The target is BolA, a transcriptional regulator from Alphaproteobacteria.

Target sequence: MSTKDTISAKLTAEFSPDYLNVIDESENHRGHGGWREGGETHFRVQISAKAFEGMNRVARHRAIHEILAEELADSVHALALEIRTPDEPDPRAARVAGQG

Its site consists of an exposed strand edge, a neighboring helix and nearby loops. The binder is a 93-residue miniprotein.

Starting binder sequence: SIKEKALDLAADIAEELGLGMVQLLLPGKNMYEFEIYADGKGPILFIIVDFDNKYVEIRDNLKNKSYSEKEVESTVERIEKHPKYLELLKLIQ

This is the structural model for those sequences.
């Protein structure tokens, strides 16, 4: 089972997300620290789950870090975390400031 | 803690400038890395906070052709002038 599939399965089992997308971004980080041939070292997690309601940023990151501790200790060198609840905006979205 | 304050400062800078922010988990490193977004087309720059070497760095993302060099440089200047960025530099010293 690939690292991507393992991450997806663990996050699904723990958080029952209404949205989950796990992306291997290793090619986008070629030449950066932690990068290696063969990929599967840099991931992006886009996750929306009601399980995160009432949790601040630190708590959300800690929860995911604990679930993925084995992968983070082994082959995963960087994990970008786009975490929200169904009622929250995409964390990549710029807030409206009157100039875009 | 210093790490919680650094995270809050980075998040406040992004929010107050109307920018998106995504944090990376970097196992085994005593540092934070943030992706900063002017829109959803990928990060315009990165903010790196190194707690071991005690520095803050802004790394532009000139490879992302969705942004002109002028847009990247302007965004860097807006961040560098922000009072909370100056607080972050002082916090990390």
């Amino acid at each position: 089972m690939s690292t991507k599939d393992t991450i997806s399965a663990k996050l699904t089992a723990e958080f029952s997300p209404d949205y989950l997308n796990v992306i291997d971004e290793s090619e986008n980080h070629r030449g950066h620290g932690g990068w290696r041939e063969g990929g599967e070292t840099h991931f992006r997690v886009q996750i929306s789950a009601k399980a995160f309601e009432g949790m601040n940023r630190v708590a959300r990151h800690r929860a995911i870090h604990e679930i993925l501790a084995e992968e983070l200790a082994d082959s995963v060198h960087a994990l970008a975390l786009e975490i929200r609840t169904p009622d929250e905006p995409d964390p990549r979205a710029a807030r409206v400031a009157g100039q875009g | 803690s210093i790490k919680e304050k650094a995270l809050d400062l980075a998040a406040d800078i992004a929010e107050e400038l109307g920018l998106g922010m995504v944090q990376l988990l970097l196992p085994g490193k005593n540092m934070y890395e943030f992706e900063i977004y002017a829109d959803g087309k990928g990060p315009i720059l990165f903010i790196i906070v190194d707690f071991d070497n005690k520095y803050v760095e802004i790394r532009d993302n000139l490879k992302n052709k969705s942004y002109s060099e002028k847009e990247v440089e302007s965004t860097v200047e807006r961040i560098e002038k922000h009072p909370k960025y100056l607080e972050l530099l002082k916090l990390i010293q």

Nothing here is measured in a laboratory: structures and effects alike are computed predictions.

The binder's first strand lies along the site, with M21, Q23 and L25 making backbone hydrogen bonds to target P91, L81 and L79, respectively. Its first helix rests against target R57 and V58, while its second strand reaches target R44 and R92. Each design edits the incumbent, the best binder so far, and is compared with it.

The first design makes Y37K in the second strand, where tyrosine hydrogen-bonds to target R44 and lies against target R92. After this edit, the binder is predicted to show a large loss in affinity. No reliable bound arrangement emerges, plausibly because lysine brings a positive charge between two arginines.

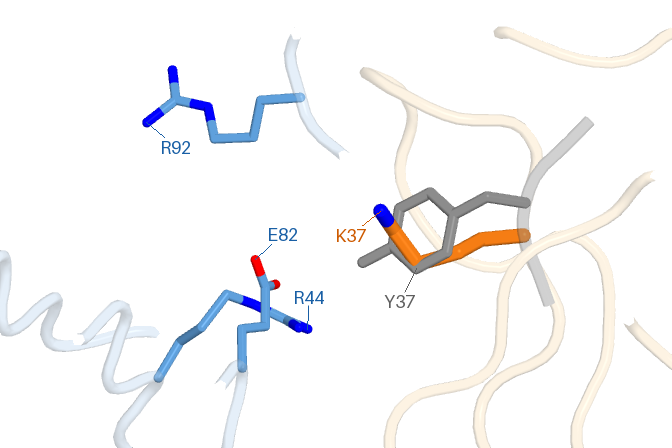
Y37K beside target R44, E82 and R92, with the old side chain gray, the new one orange and target residues blue. Only one of the repeated predictions is pictured each time, with dashes for its possible hydrogen bonds; the discussion ignores those that don't recur across predictions.

L19V+V22K changes a loop leucine that grazes target A94 and R95, and a first-strand valine seated on target A80 and E82. The computed verdict on binding is strongly unfavorable, and the binder's placement becomes uncertain. Burying a charge between the strands is a likely cost, although the two edits are not separated.

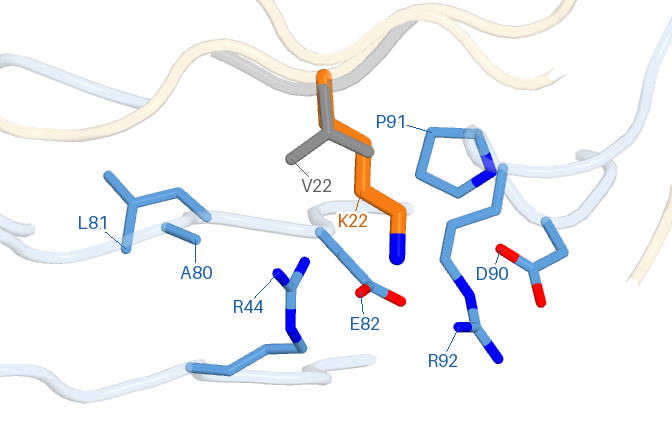
V22K, overlaid on the incumbent's pose, near target A80, E82 and P91.

E4K+E15R reverses two charges on the first helix, where E4 contacts target V58 and E15 brushes target R95. On this prediction, the pair would make binding much weaker. The new contacts cannot be assigned, but added positive charge probably suits this arginine-rich site poorly.

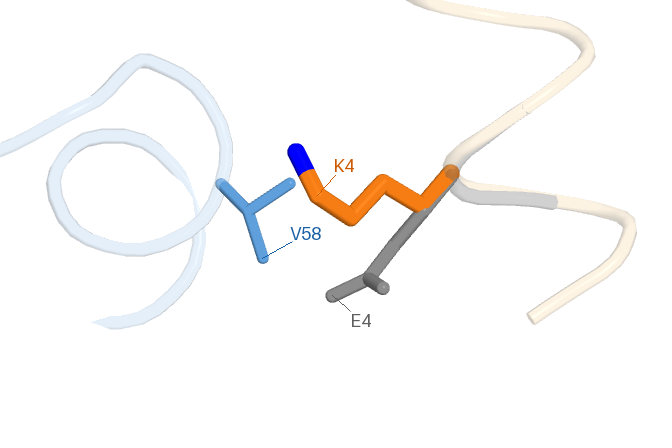
E4K, overlaid on the incumbent's pose, beside target V58.

L25F+D39H replaces a strand leucine nestled among target H65, L79 and L81, and a loop aspartate at the fringe of target R92. When the pair is introduced, predicted binding declines, leaving no dependable model of the complex. The phenyl ring may crowd the leucine's space, or the lost negative charge may matter.

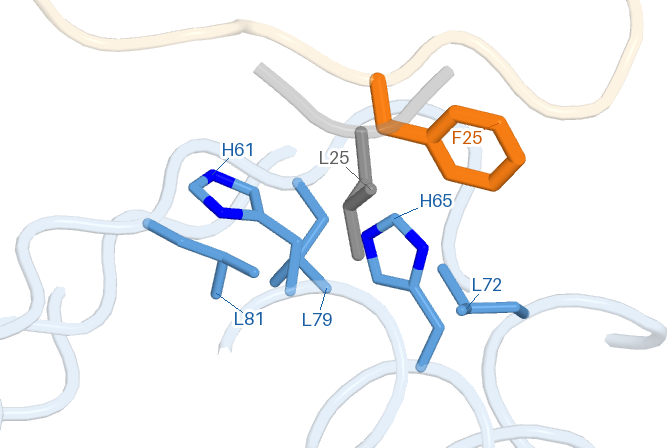
L25F among target H61, H65, L72, L79 and L81.

Y37L returns to the tyrosine that meets target R44 and R92. The binder is expected to lose affinity, and its position is unresolved. Leucine costs less than lysine, consistent with avoiding repulsion, but it offers the arginines neither a hydroxyl nor an aromatic face.

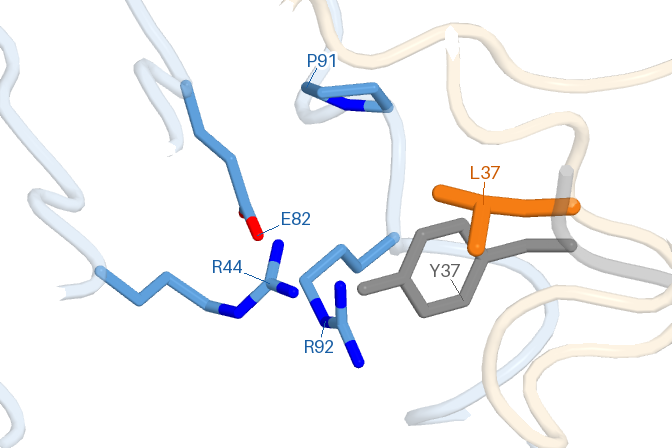
Y37L near target R44, E82, P91 and R92.

G18W+Q23F alters a loop glycine lightly touching target A94, R95 and A97, and a strand glutamine resting on target H61. The predicted verdict is unfavorable. The tryptophan now lies against target R95 and A97, while the phenylalanine keeps the contact with target H61 and the backbone bond to target L81. These contacts do not explain the loss.

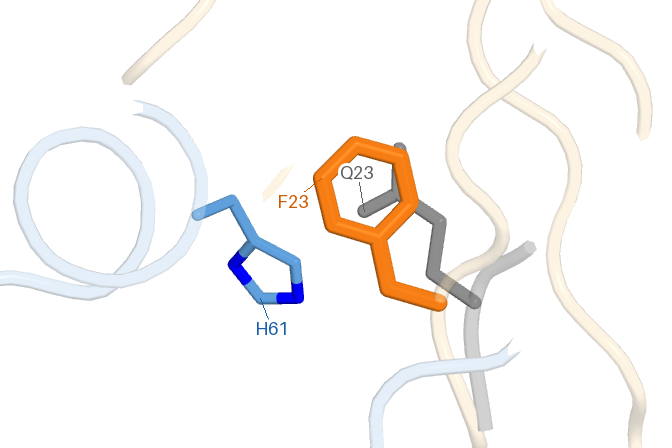
Q23F beside target H61.

L19E+K29R edits two loop residues, the leucine near target A94 and R95 and a lysine with no lasting target contact. As modelled, this would make binding far weaker, with no trustworthy placement. Both designs that replace L19 fare badly, so it may help support the binder's fold, but neither isolates it.

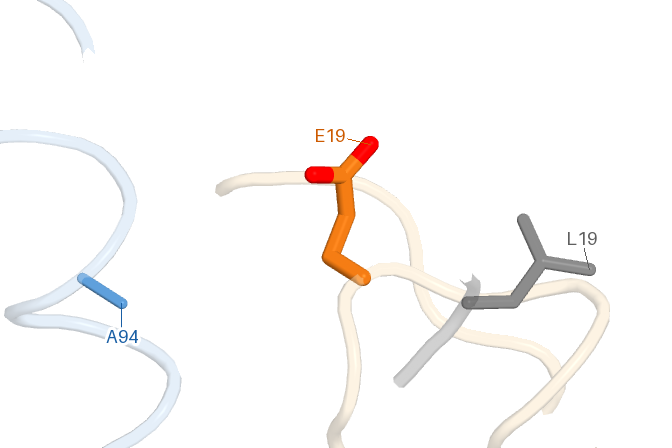
L19E beside target A94.

G20N adds a side chain where the first strand skims the target loop from P91 to A94. With it in place, computed binding declines and the contacts become uncertain. The close approach may need glycine's small size or its freedom of backbone angles.

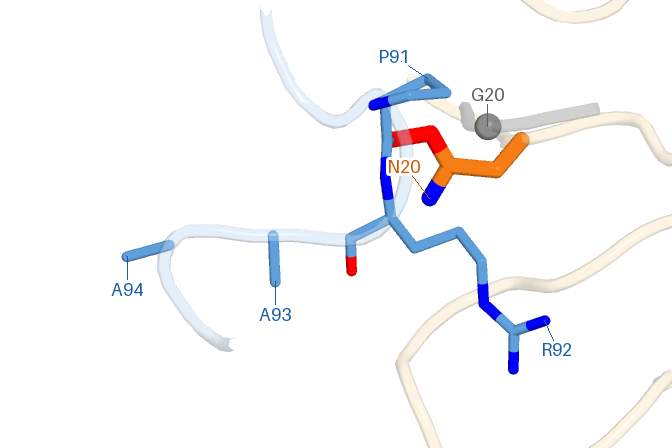
G20N alongside target P91, R92, A93 and A94.

L24F enlarges a first-strand residue that sits on target A80. After this edit, the binder shows a large predicted loss in affinity and no well-defined bound position. A rigid ring here probably holds the paired strands apart.

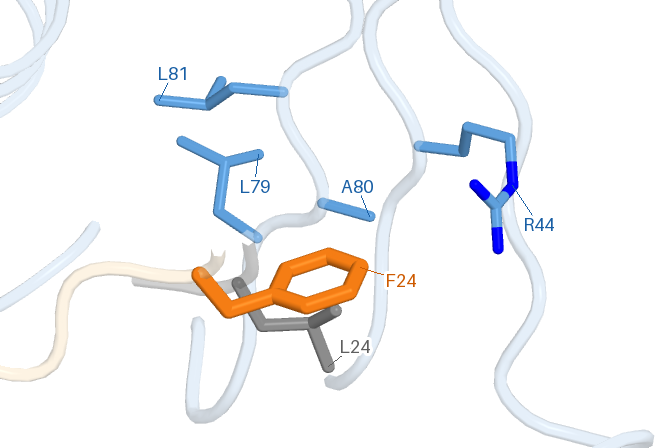
L24F, overlaid on the incumbent's pose, near target R44, L79, A80 and L81.

L24F+D39E combines the same replacement over target A80 with a longer acid at the edge of target R92. The computed verdict is again strongly unfavorable, and the complex is unresolved. L24F alone suffices for such a loss, and the glutamate evidently does not rescue it.

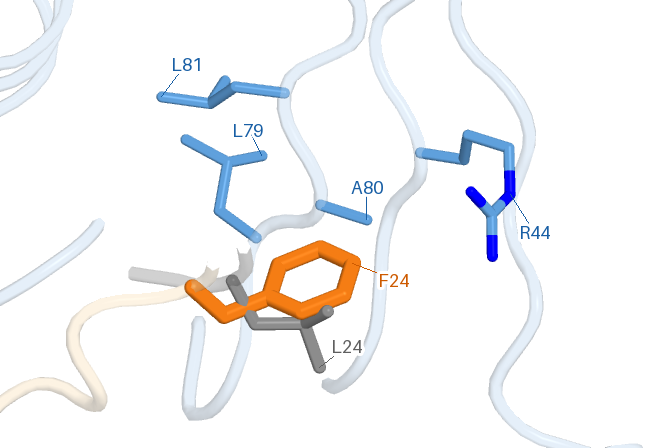
L24F from the paired edit, overlaid on the incumbent's pose, near target R44, L79, A80 and L81.

V22F puts a ring in place of the valine against target A80 and E82. On this prediction, binding would be much weaker. No convincing arrangement is found, and together with the lysine variant this suggests little room for a long or bulky side chain.

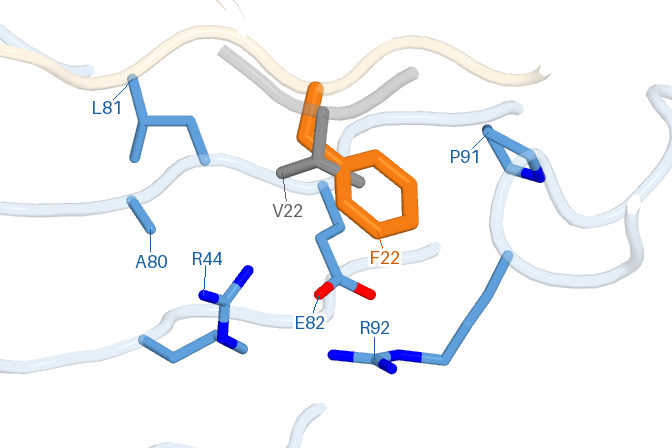
V22F near target R44, A80, E82 and P91.

L7K replaces the first-helix leucine that leans on target R57 and V58. When it is introduced, predicted binding declines steeply and the binder has no settled position. Lysine likely gives up nonpolar contact while placing like charges together.

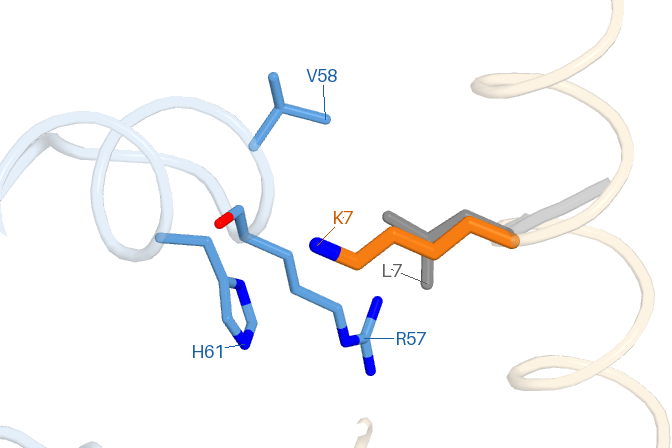
L7K, overlaid on the incumbent's pose, near target R57, V58 and H61.

E4D+L24V, still made on the starting sequence, shortens the helix residue touching target V58 and the strand residue touching target A80. The binder is predicted to gain affinity, and this design becomes the incumbent. Both new residues keep their partners. Valine's compact shape and preference for strands would fit the poor result with phenylalanine, but the aspartate may contribute too.

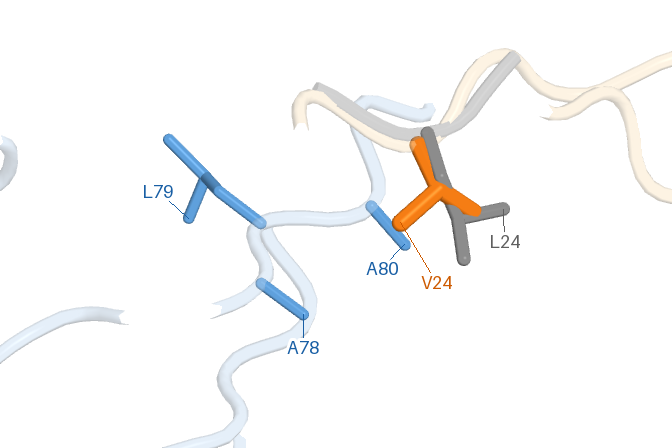
L24V beside target A78, L79 and A80.

G28K lengthens a loop residue that has no persistent contact with the target. The computed verdict is favorable, and the edit is carried forward with E4D+L24V. The lysine lies against target H77 and hydrogen-bonds to the backbone of target L72, A73 and D74. Its positive charge probably suits the exposed carbonyl oxygens at the end of that helix.

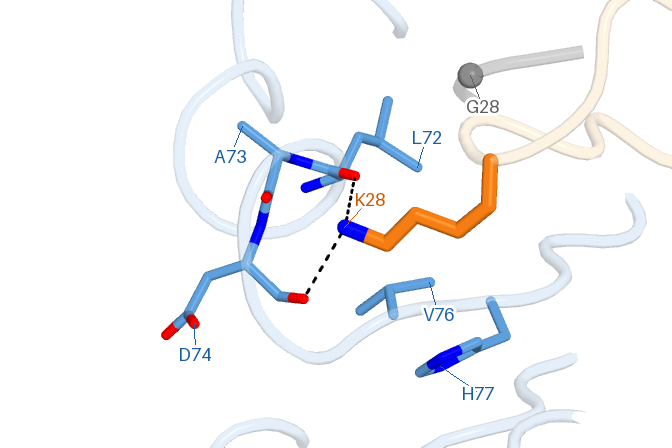
G28K near target L72, A73, D74, V76 and H77.

V22M+L25Q changes the strand valine, now touching target A80, E82 and P91, and the leucine among target H65, L79 and L81. As predicted, the pair would make binding far weaker, with no reliable contacts to inspect. Methionine may be too long, and glutamine too polar for its largely nonpolar surroundings, though their shares are unknown.

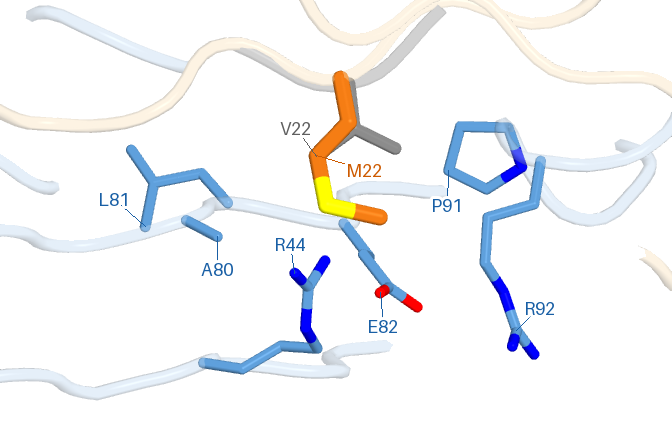
V22M, overlaid on the incumbent's pose, near target A80, E82 and P91.

Q23A trims a glutamine that, in the incumbent, both touches and hydrogen-bonds to target H61. With this edit, predicted binding improves greatly, giving a new incumbent. Alanine keeps only the backbone bond to target L81. Elsewhere, binder E15 gains contact with target R95, while the side chain of V22 loses target A80 and that of L25 loses target L79 and L81. The contacts alone do not explain the gain, but a small residue may let the strand settle more comfortably beside the histidine.

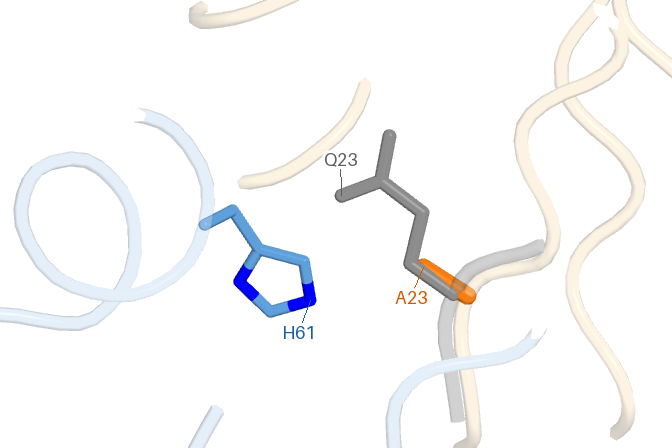
Q23A beside target H61.

E35Y+Y37D replaces the second strand's glutamate, which forms a salt bridge with target R44, and its tyrosine, which rests on target R92. The binder is expected to suffer a large loss in affinity. Neither new residue holds a target contact, and binder M21 loses its backbone bond to target P91. Binder E15 trades target R95 for a salt bridge with target R57, and K28 gains a bond to the backbone of target A73. These gains apparently cannot offset releasing the second strand.

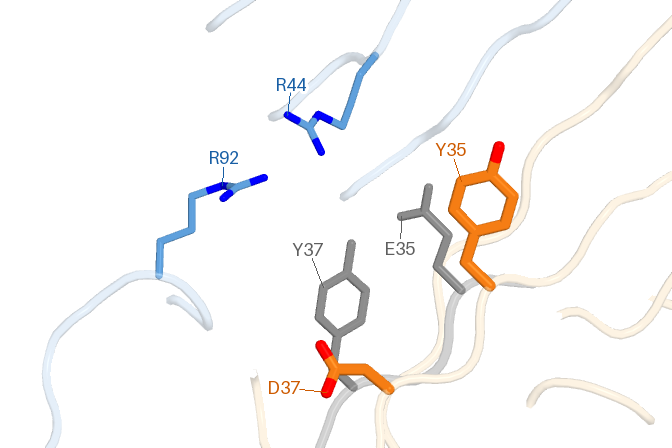
E35Y+Y37D near target R44 and R92.

G40Q changes a loop glycine at the margin of target R92. The predicted verdict is neutral, so the incumbent stays. Glutamine also only grazes that arginine, probably remaining mostly in solvent, and binder E15 loses its contact with target R95 at no evident cost.

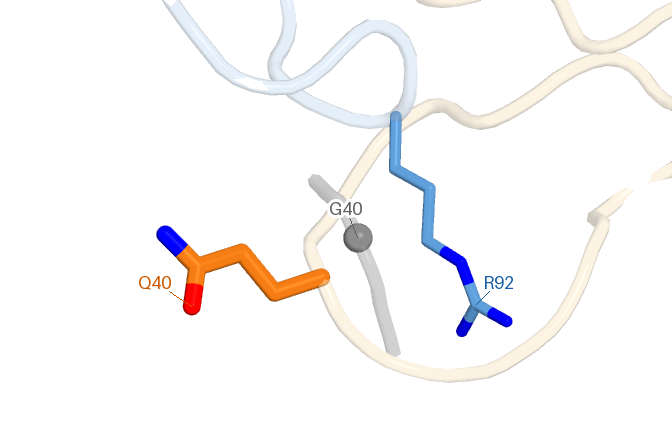
G40Q beside target R92.

The best design is E4D+Q23A+L24V+G28K, which has a confidently modelled interface and is predicted to bind far better than the start.

Final binder sequence: SIKDKALDLAADIAEELGLGMVAVLLPKKNMYEFEIYADGKGPILFIIVDFDNKYVEIRDNLKNKSYSEKEVESTVERIEKHPKYLELLKLIQ

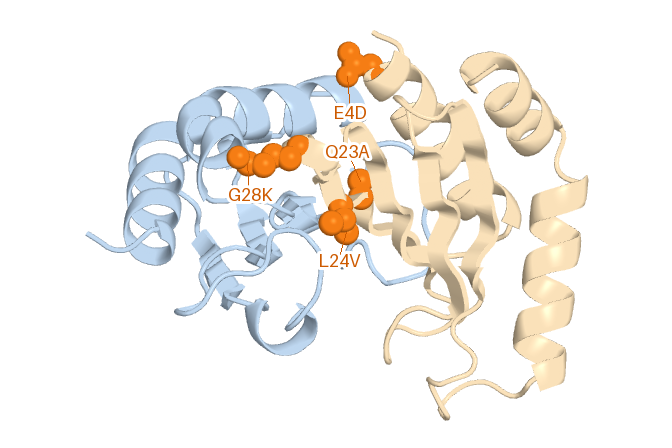
The final complex, with the target pale blue, the binder pale orange and side chains that differ from the start as orange spheres.

For this target, the predictions favor a closely fitted strand, held by backbone bonds from binder M21, A23 and L25 to target P91, L81 and L79. Its central side chains are best kept compact and nonpolar, with valine at 22, alanine at 23 and valine at 24, followed by leucine at 25 against target H65. Glycine is preferred to asparagine at 20. Every design with phenylalanine at one of positions 22 to 25 fares worse, although only 22 and 24 are tested alone.

Around that strand, the predictions favor side chains that complement the target's arginines. Binder E35 pairs with target R44, and Y37 lies against target R92. On the binder's helix, nonpolar L7 covers target R57, V58 and H61, while D4 pairs with target R62, and D8 and D12 with target R57. Positive charge is best avoided near these arginines, particularly at binder positions 7 and 37. It is favored at 28, where lysine can reach the backbone at the end of the target's helix.